# Shaping a minibinder against Csm2

A methionine lies on a helix of Csm2, in a patch of nonpolar side chains bordered by lysines and arginines. This bacterial CRISPR Cms protein is our target, and a 65-residue, three-helix minibinder is modelled across the patch.

Target sequence: MVNYFYDDEDKQKIKVTLLEGKAKTWAKSFLDKTNTGKEKPLSSTQLRKFHFEVKNLEEGLKNKLKPDVEFARVRPLLKMIKSKAAYSCRTPGKDRKIPESFKKYIDEMIDNVHDYSDFKAFALCFEAVVGYFYGEGGK

Starting binder: MTEKEYEELEKIVKEALDAAGMEPDSEDWKGALEYVRETDLSPEKIRKKFEDHIELAKEYKEYLQ

All structures and binding effects here are computed predictions, not measurements. Each step changes the parent, meaning the best binder so far, and is compared with it.

## Y to V at position 60

The binder's Y60, in helix 3, rests against target Y87 and R90. In silico, changing it to V should lower affinity. The variant cannot be placed reliably, but valine is plausibly too short to replace the ring. The parent stays.

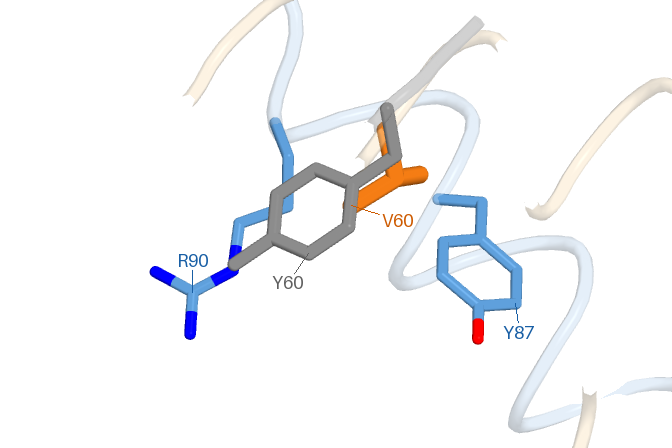
Y to V at position 60, overlaid on the parent's pose near Y87 and R90, with the old side chain gray, the new orange and target residues blue. The close-ups each come from a single predicted structure, whose polar contacts are dashed; the text goes by what most predictions agree on, which may be fewer bonds.

## Y to I at position 63

Further along helix 3, Y63 meets target R90, T91 and P92. The I variant is predicted to bind about as tightly as the parent. Isoleucine keeps T91 and P92, while binder Y60 gains a hydrogen bond to R90, perhaps compensating. The change is not kept.

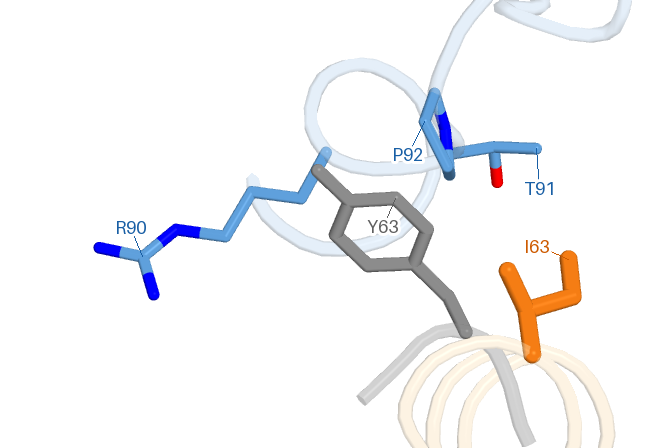
Y to I at position 63, with target R90, T91 and P92.

## K to E at position 45

The binder's K45, in helix 3, has no stable contact with Csm2. For the E variant, predicted binding improves, and it becomes the parent. Glutamate finds no steady partner either, so contacts do not explain the gain. Removing a positive charge near a basic surface may help.

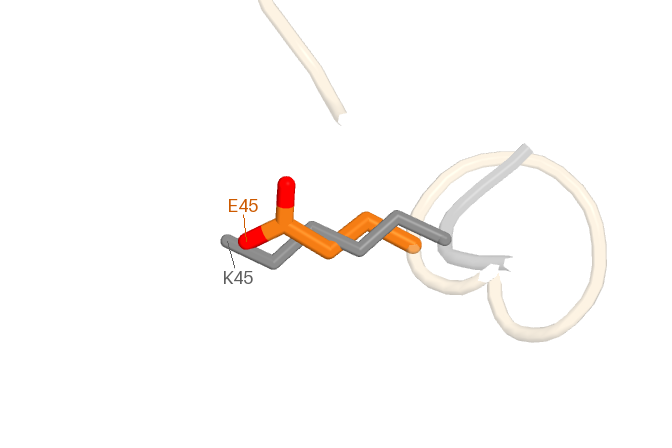
K to E at position 45, with no target residue close enough to draw.

## K to F at position 49

Also in helix 3, binder K49 only grazes target E53, L77 and K84. With F here, affinity is expected to increase greatly. The ring settles among target E53, L57, L77, M80, I81 and K84, with a backbone hydrogen bond to K84. It likely fills a greasy hollow where burying a charge is costly. This variant becomes the parent.

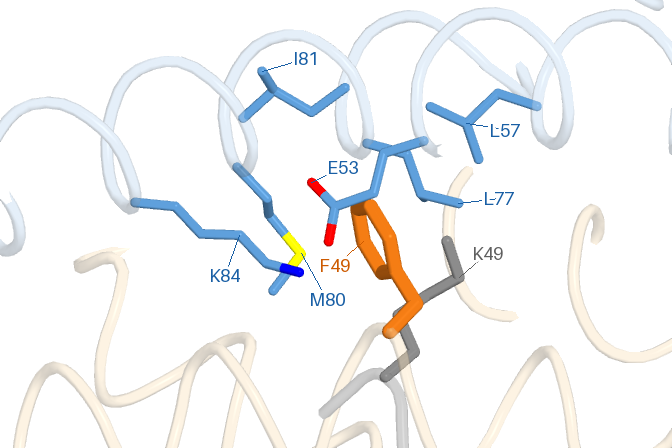
K to F at position 49, with target E53, L57, L77, M80, I81 and K84.

## E to T at position 38, L to I at 41, H to F at 53 and L to V at 56

The binder's E38 (helix 2) touches target R73, and its L41 (loop) touches N56 and G60. In helix 3, H53 lies against target M80, S83, K84 and Y87, hydrogen bonding to S83, while L56 meets K84, Y87 and K97.

Together, the changes are predicted to favor binding, and all are carried forward. T38 hydrogen bonds to target R73, I41 adds target E59, and V56 trades K97 for R96. F53 loses the hydrogen bond but keeps its neighbors, whose nonpolar surfaces may suit it. No single change can be credited.

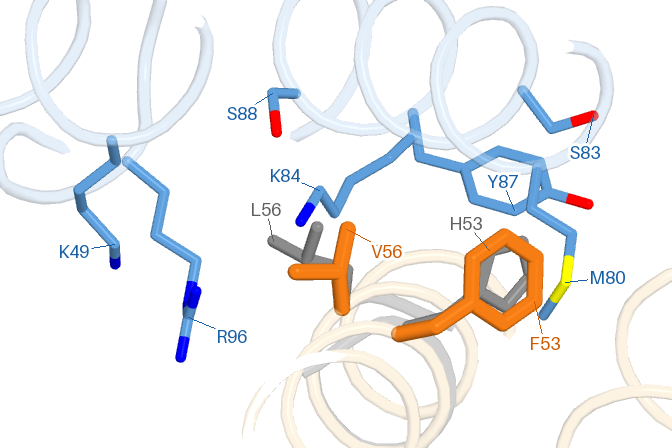
H to F at position 53 and L to V at 56, with target K49, M80, S83, K84, Y87, S88 and R96.

## D to N at position 28

In helix 2, binder D28 forms salt bridges with target R75 and K79 and touches P76. With N, the binder is expected to grip far worse. Only the P76 contact survives, and binder E27 also loses its bridge to R75. Asparagine is nearly the same shape, so the missing charge is the likely cause. The parent stays.

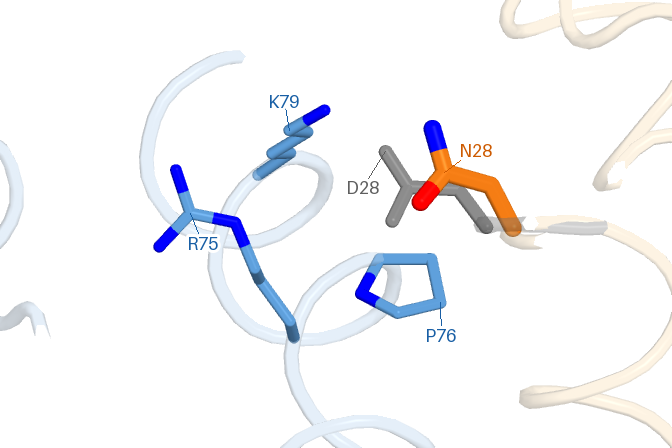
D to N at position 28, with target R75, P76 and K79.

## A to R at position 20, T to S at 39, I to Y at 41 and Y to A at 63

The binder's A20 (helix 1) touches target M80. In the loop, T39 brushes target G60, and I41 meets N56, E59 and G60. Y63 rests on target T91 and P92.

In silico, this set should lower affinity, so it is dropped. R20, S39 and Y41 hydrogen bond to target S83, the G60 backbone and N56, respectively. However, A63 loses touch, and several contacts with target R96 vanish. Lost packing may outweigh the new bonds, though the blame cannot be apportioned.

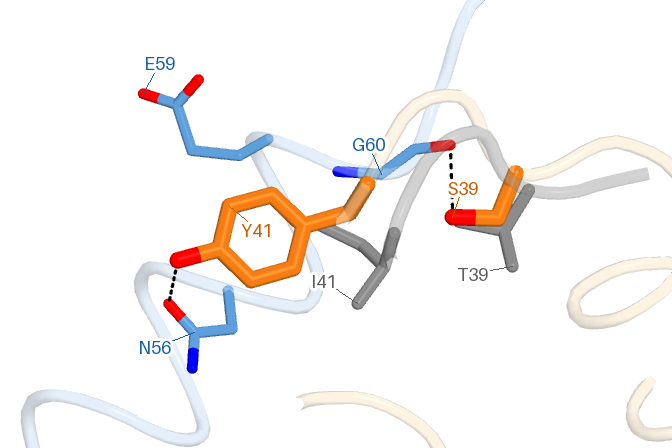
I to Y at position 41 and T to S at 39, with target N56, E59 and G60.

## D to R at position 28, D to E at 40, F to V at 49 and F to V at 50

The binder's D28 pairs with target R75 and K79, and its loop residue D40 with K62. F49 and F50 cover target L77 and M80, with F49 also reaching E53 and I81.

This variant is predicted to bind far less tightly than the parent, and is discarded. No dependable pose emerges. Reversing a charge and shrinking both rings could each hurt, but their effects cannot be separated.

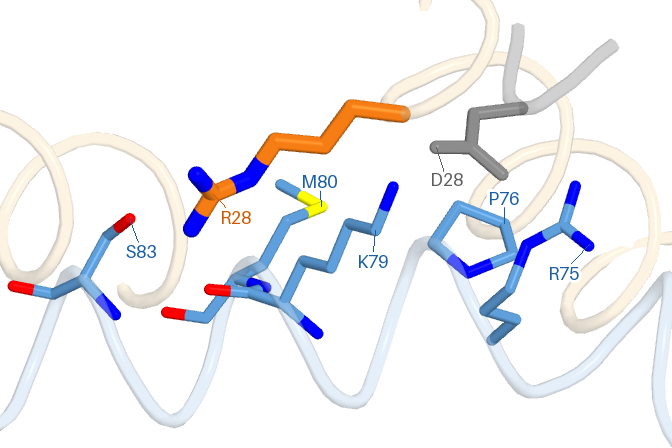
D to R at position 28, overlaid on the parent's pose near target R75, P76, K79, M80 and S83.

## L to R at position 17

From helix 1, binder L17 leans on target M80. For the R variant, computed binding deteriorates sharply. Arginine finds no lasting partner, binder A20 leaves M80, and binder E27 and D28 lose their bridges to R75. A long, charged side chain apparently unsettles this nonpolar cluster and its surroundings. The parent stays.

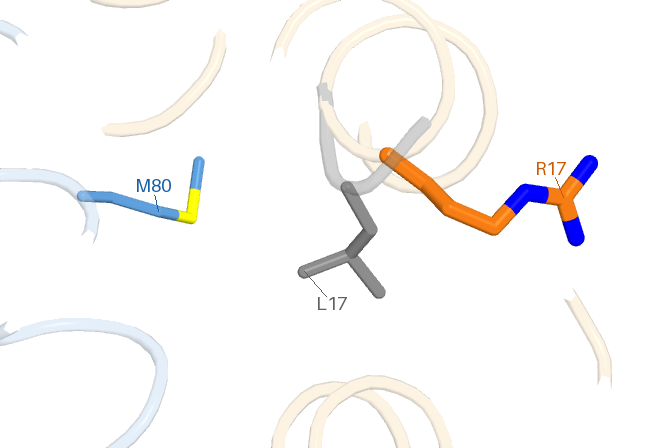
L to R at position 17, with target M80.

## Y to S at position 35

The binder's Y35, in helix 2, lies against target L57, R73 and L77 and hydrogen bonds to the N56 backbone. With S, affinity is expected to decrease. Serine retains only R73, presumably lacking the reach to cover the leucines or make that bond. Tyrosine is kept.

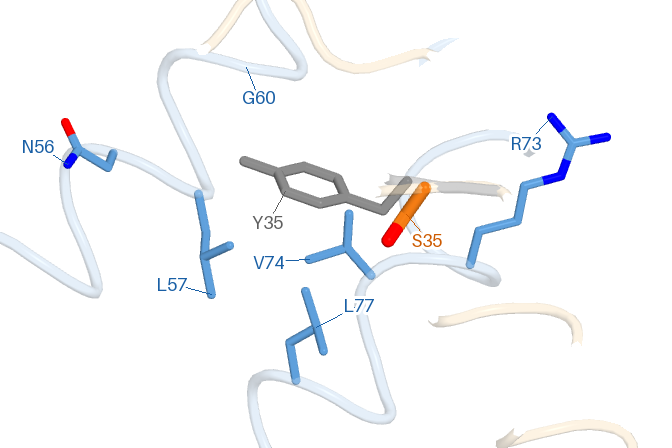
Y to S at position 35, with target N56, L57, G60, R73, V74 and L77.

## F to K at position 49

In this parent, F49 sits among target E53, L77, M80 and I81. Restoring K is predicted to be unfavorable for binding. Lysine merely skims target E53 and N56, supporting the idea that the hollow prefers a nonpolar ring. Phenylalanine stays.

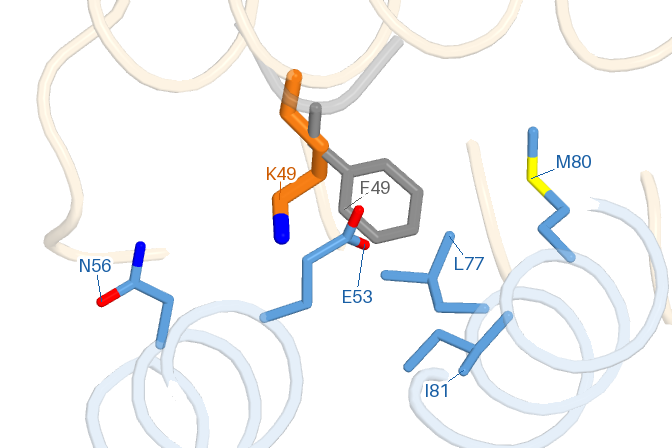
F to K at position 49, with target E53, N56, L77, M80 and I81.

## E to Q at position 55

The binder's E55, in helix 3, lies against target R96 and forms a salt bridge with it. With Q, the modelled grip is about the same. Glutamine hardly contacts R96, suggesting that the bridge contributes little. The parent stays.

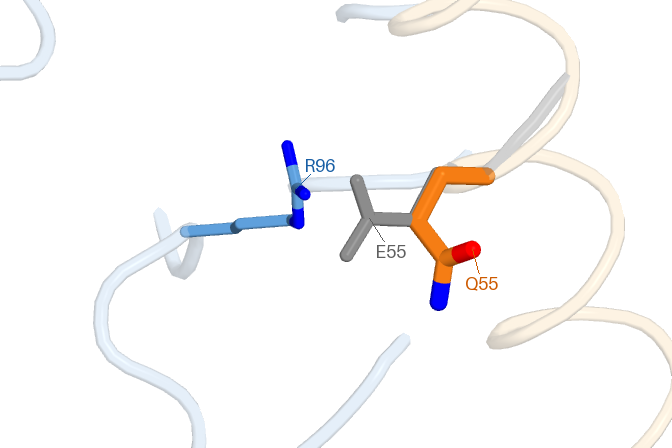
E to Q at position 55, with target R96.

## E to K at position 55

Here the same partner of target R96 has its charge reversed. In silico, K should not alter affinity. Lysine lies against R96 despite their like charges, perhaps because both can flex toward water. It is not adopted.

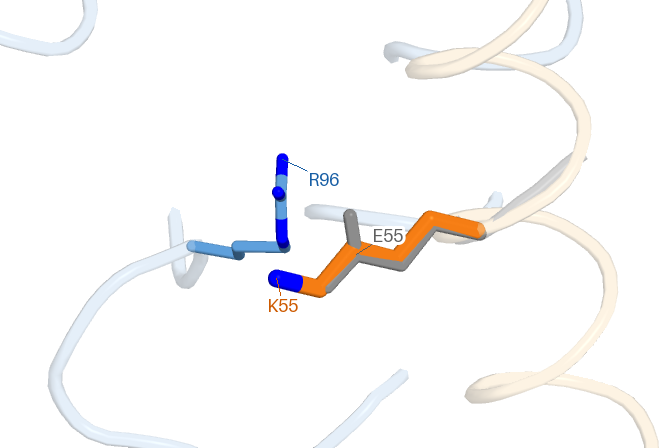
E to K at position 55, with target R96.

## F to I at position 50

In helix 3, binder F50 presses on target L77 and M80. The I variant is predicted to bind less tightly than the parent. Isoleucine only brushes M80, and binder L17, A20 and M22 all lose that methionine. The ring probably holds the cluster together, and it is kept.

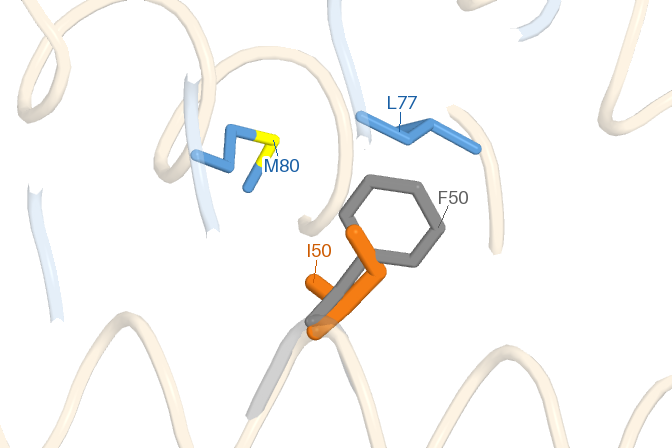
F to I at position 50, with target L77 and M80.

## E to L at position 55

Binder E55, paired with target R96, now gives way to a nonpolar residue. For the L variant, predicted binding persists unchanged. Leucine rests on R96 without a salt bridge, again suggesting that charge matters little here. The parent stays.

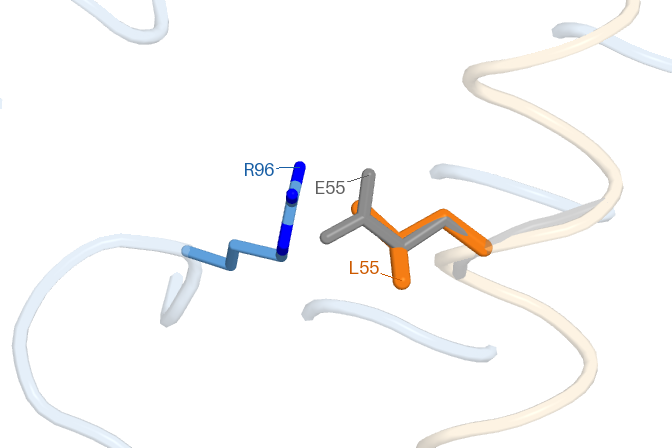
E to L at position 55, with target R96.

## E to Q at position 45

In the current parent, E45 touches target F52. With Q, affinity is expected to stay put. Glutamine just grazes target F52 and N56. The earlier gain may therefore owe more to losing lysine than to adding a negative charge. Glutamate remains.

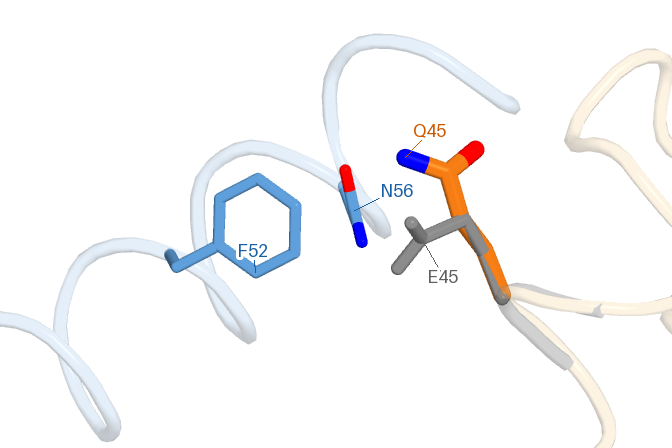
E to Q at position 45, with target F52 and N56.

## M to F at position 22

The binder's loop residue M22 contacts target P76 and M80. Changing it to F is predicted to be neutral for binding. The ring adds target K79, but binder L17 loses M80, so gain and loss may cancel. The parent stays.

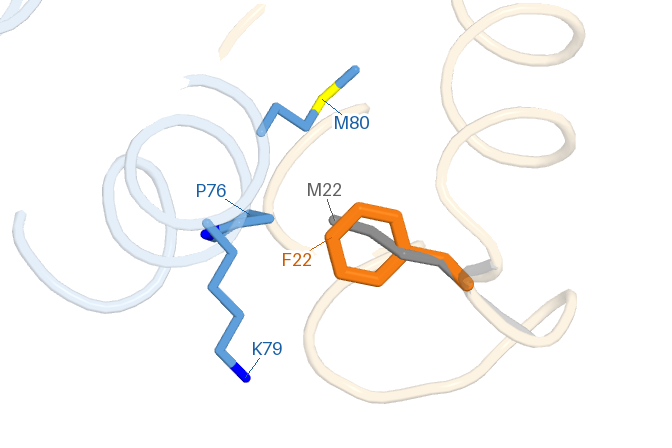
M to F at position 22, with target P76, K79 and M80.

## E to R at position 59

In helix 3, binder E59 forms a salt bridge with target R96. With R, the binder is expected to grip about the same. Arginine skims target T91 and D95, while binder D52 and V56 also lose R96, which seems to be a dispensable partner. The change is not kept.

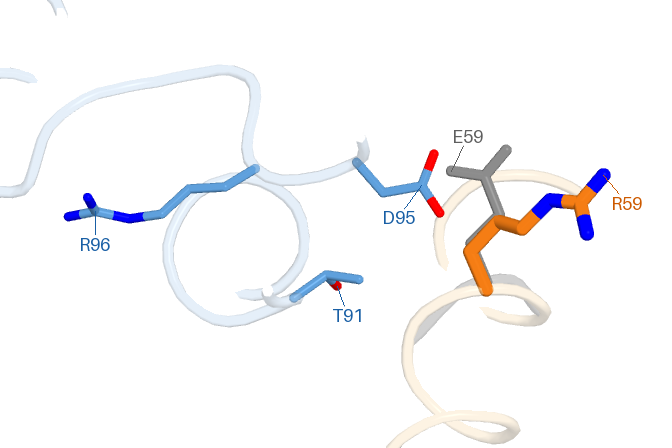
E to R at position 59, with target T91, D95 and R96.

## The best design and what Csm2 asks of a binder

The best design carries T38, I41, E45, F49, F53 and V56. It is predicted to bind far better than the start, and its interface is modelled with confidence.

Final binder: MTEKEYEELEKIVKEALDAAGMEPDSEDWKGALEYVRTTDISPEEIRKFFEDFIEVAKEYKEYLQ

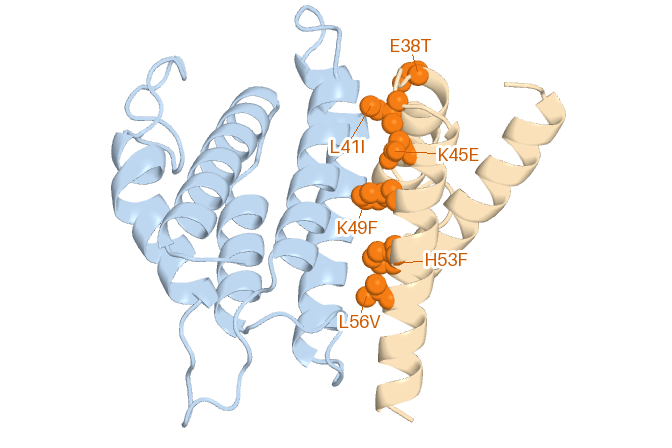
The final complex, with the target pale blue, the binder pale orange and side chains that differ from the start as orange spheres.

The predictions favor nonpolar cover over target L77, M80 and I81, supplied by rings at binder positions 49 and 50 and leucine at 17. They also favor tyrosine at 35, reaching target L57 and L77, tyrosine at 60 beside Y87 and R90, and a negative charge at 28 facing R75 and K79. Binder T38, I41, F53 and V56 are supported only as a group.

Binder positions 55 and 59, near target R96, tolerate even charge reversal, while 22 and 63 each accept another sizeable nonpolar residue. The predictions argue against positive charges at 17, 45 and 49, losing the charge at 28, and shrinking the rings at 35, 50 and 60.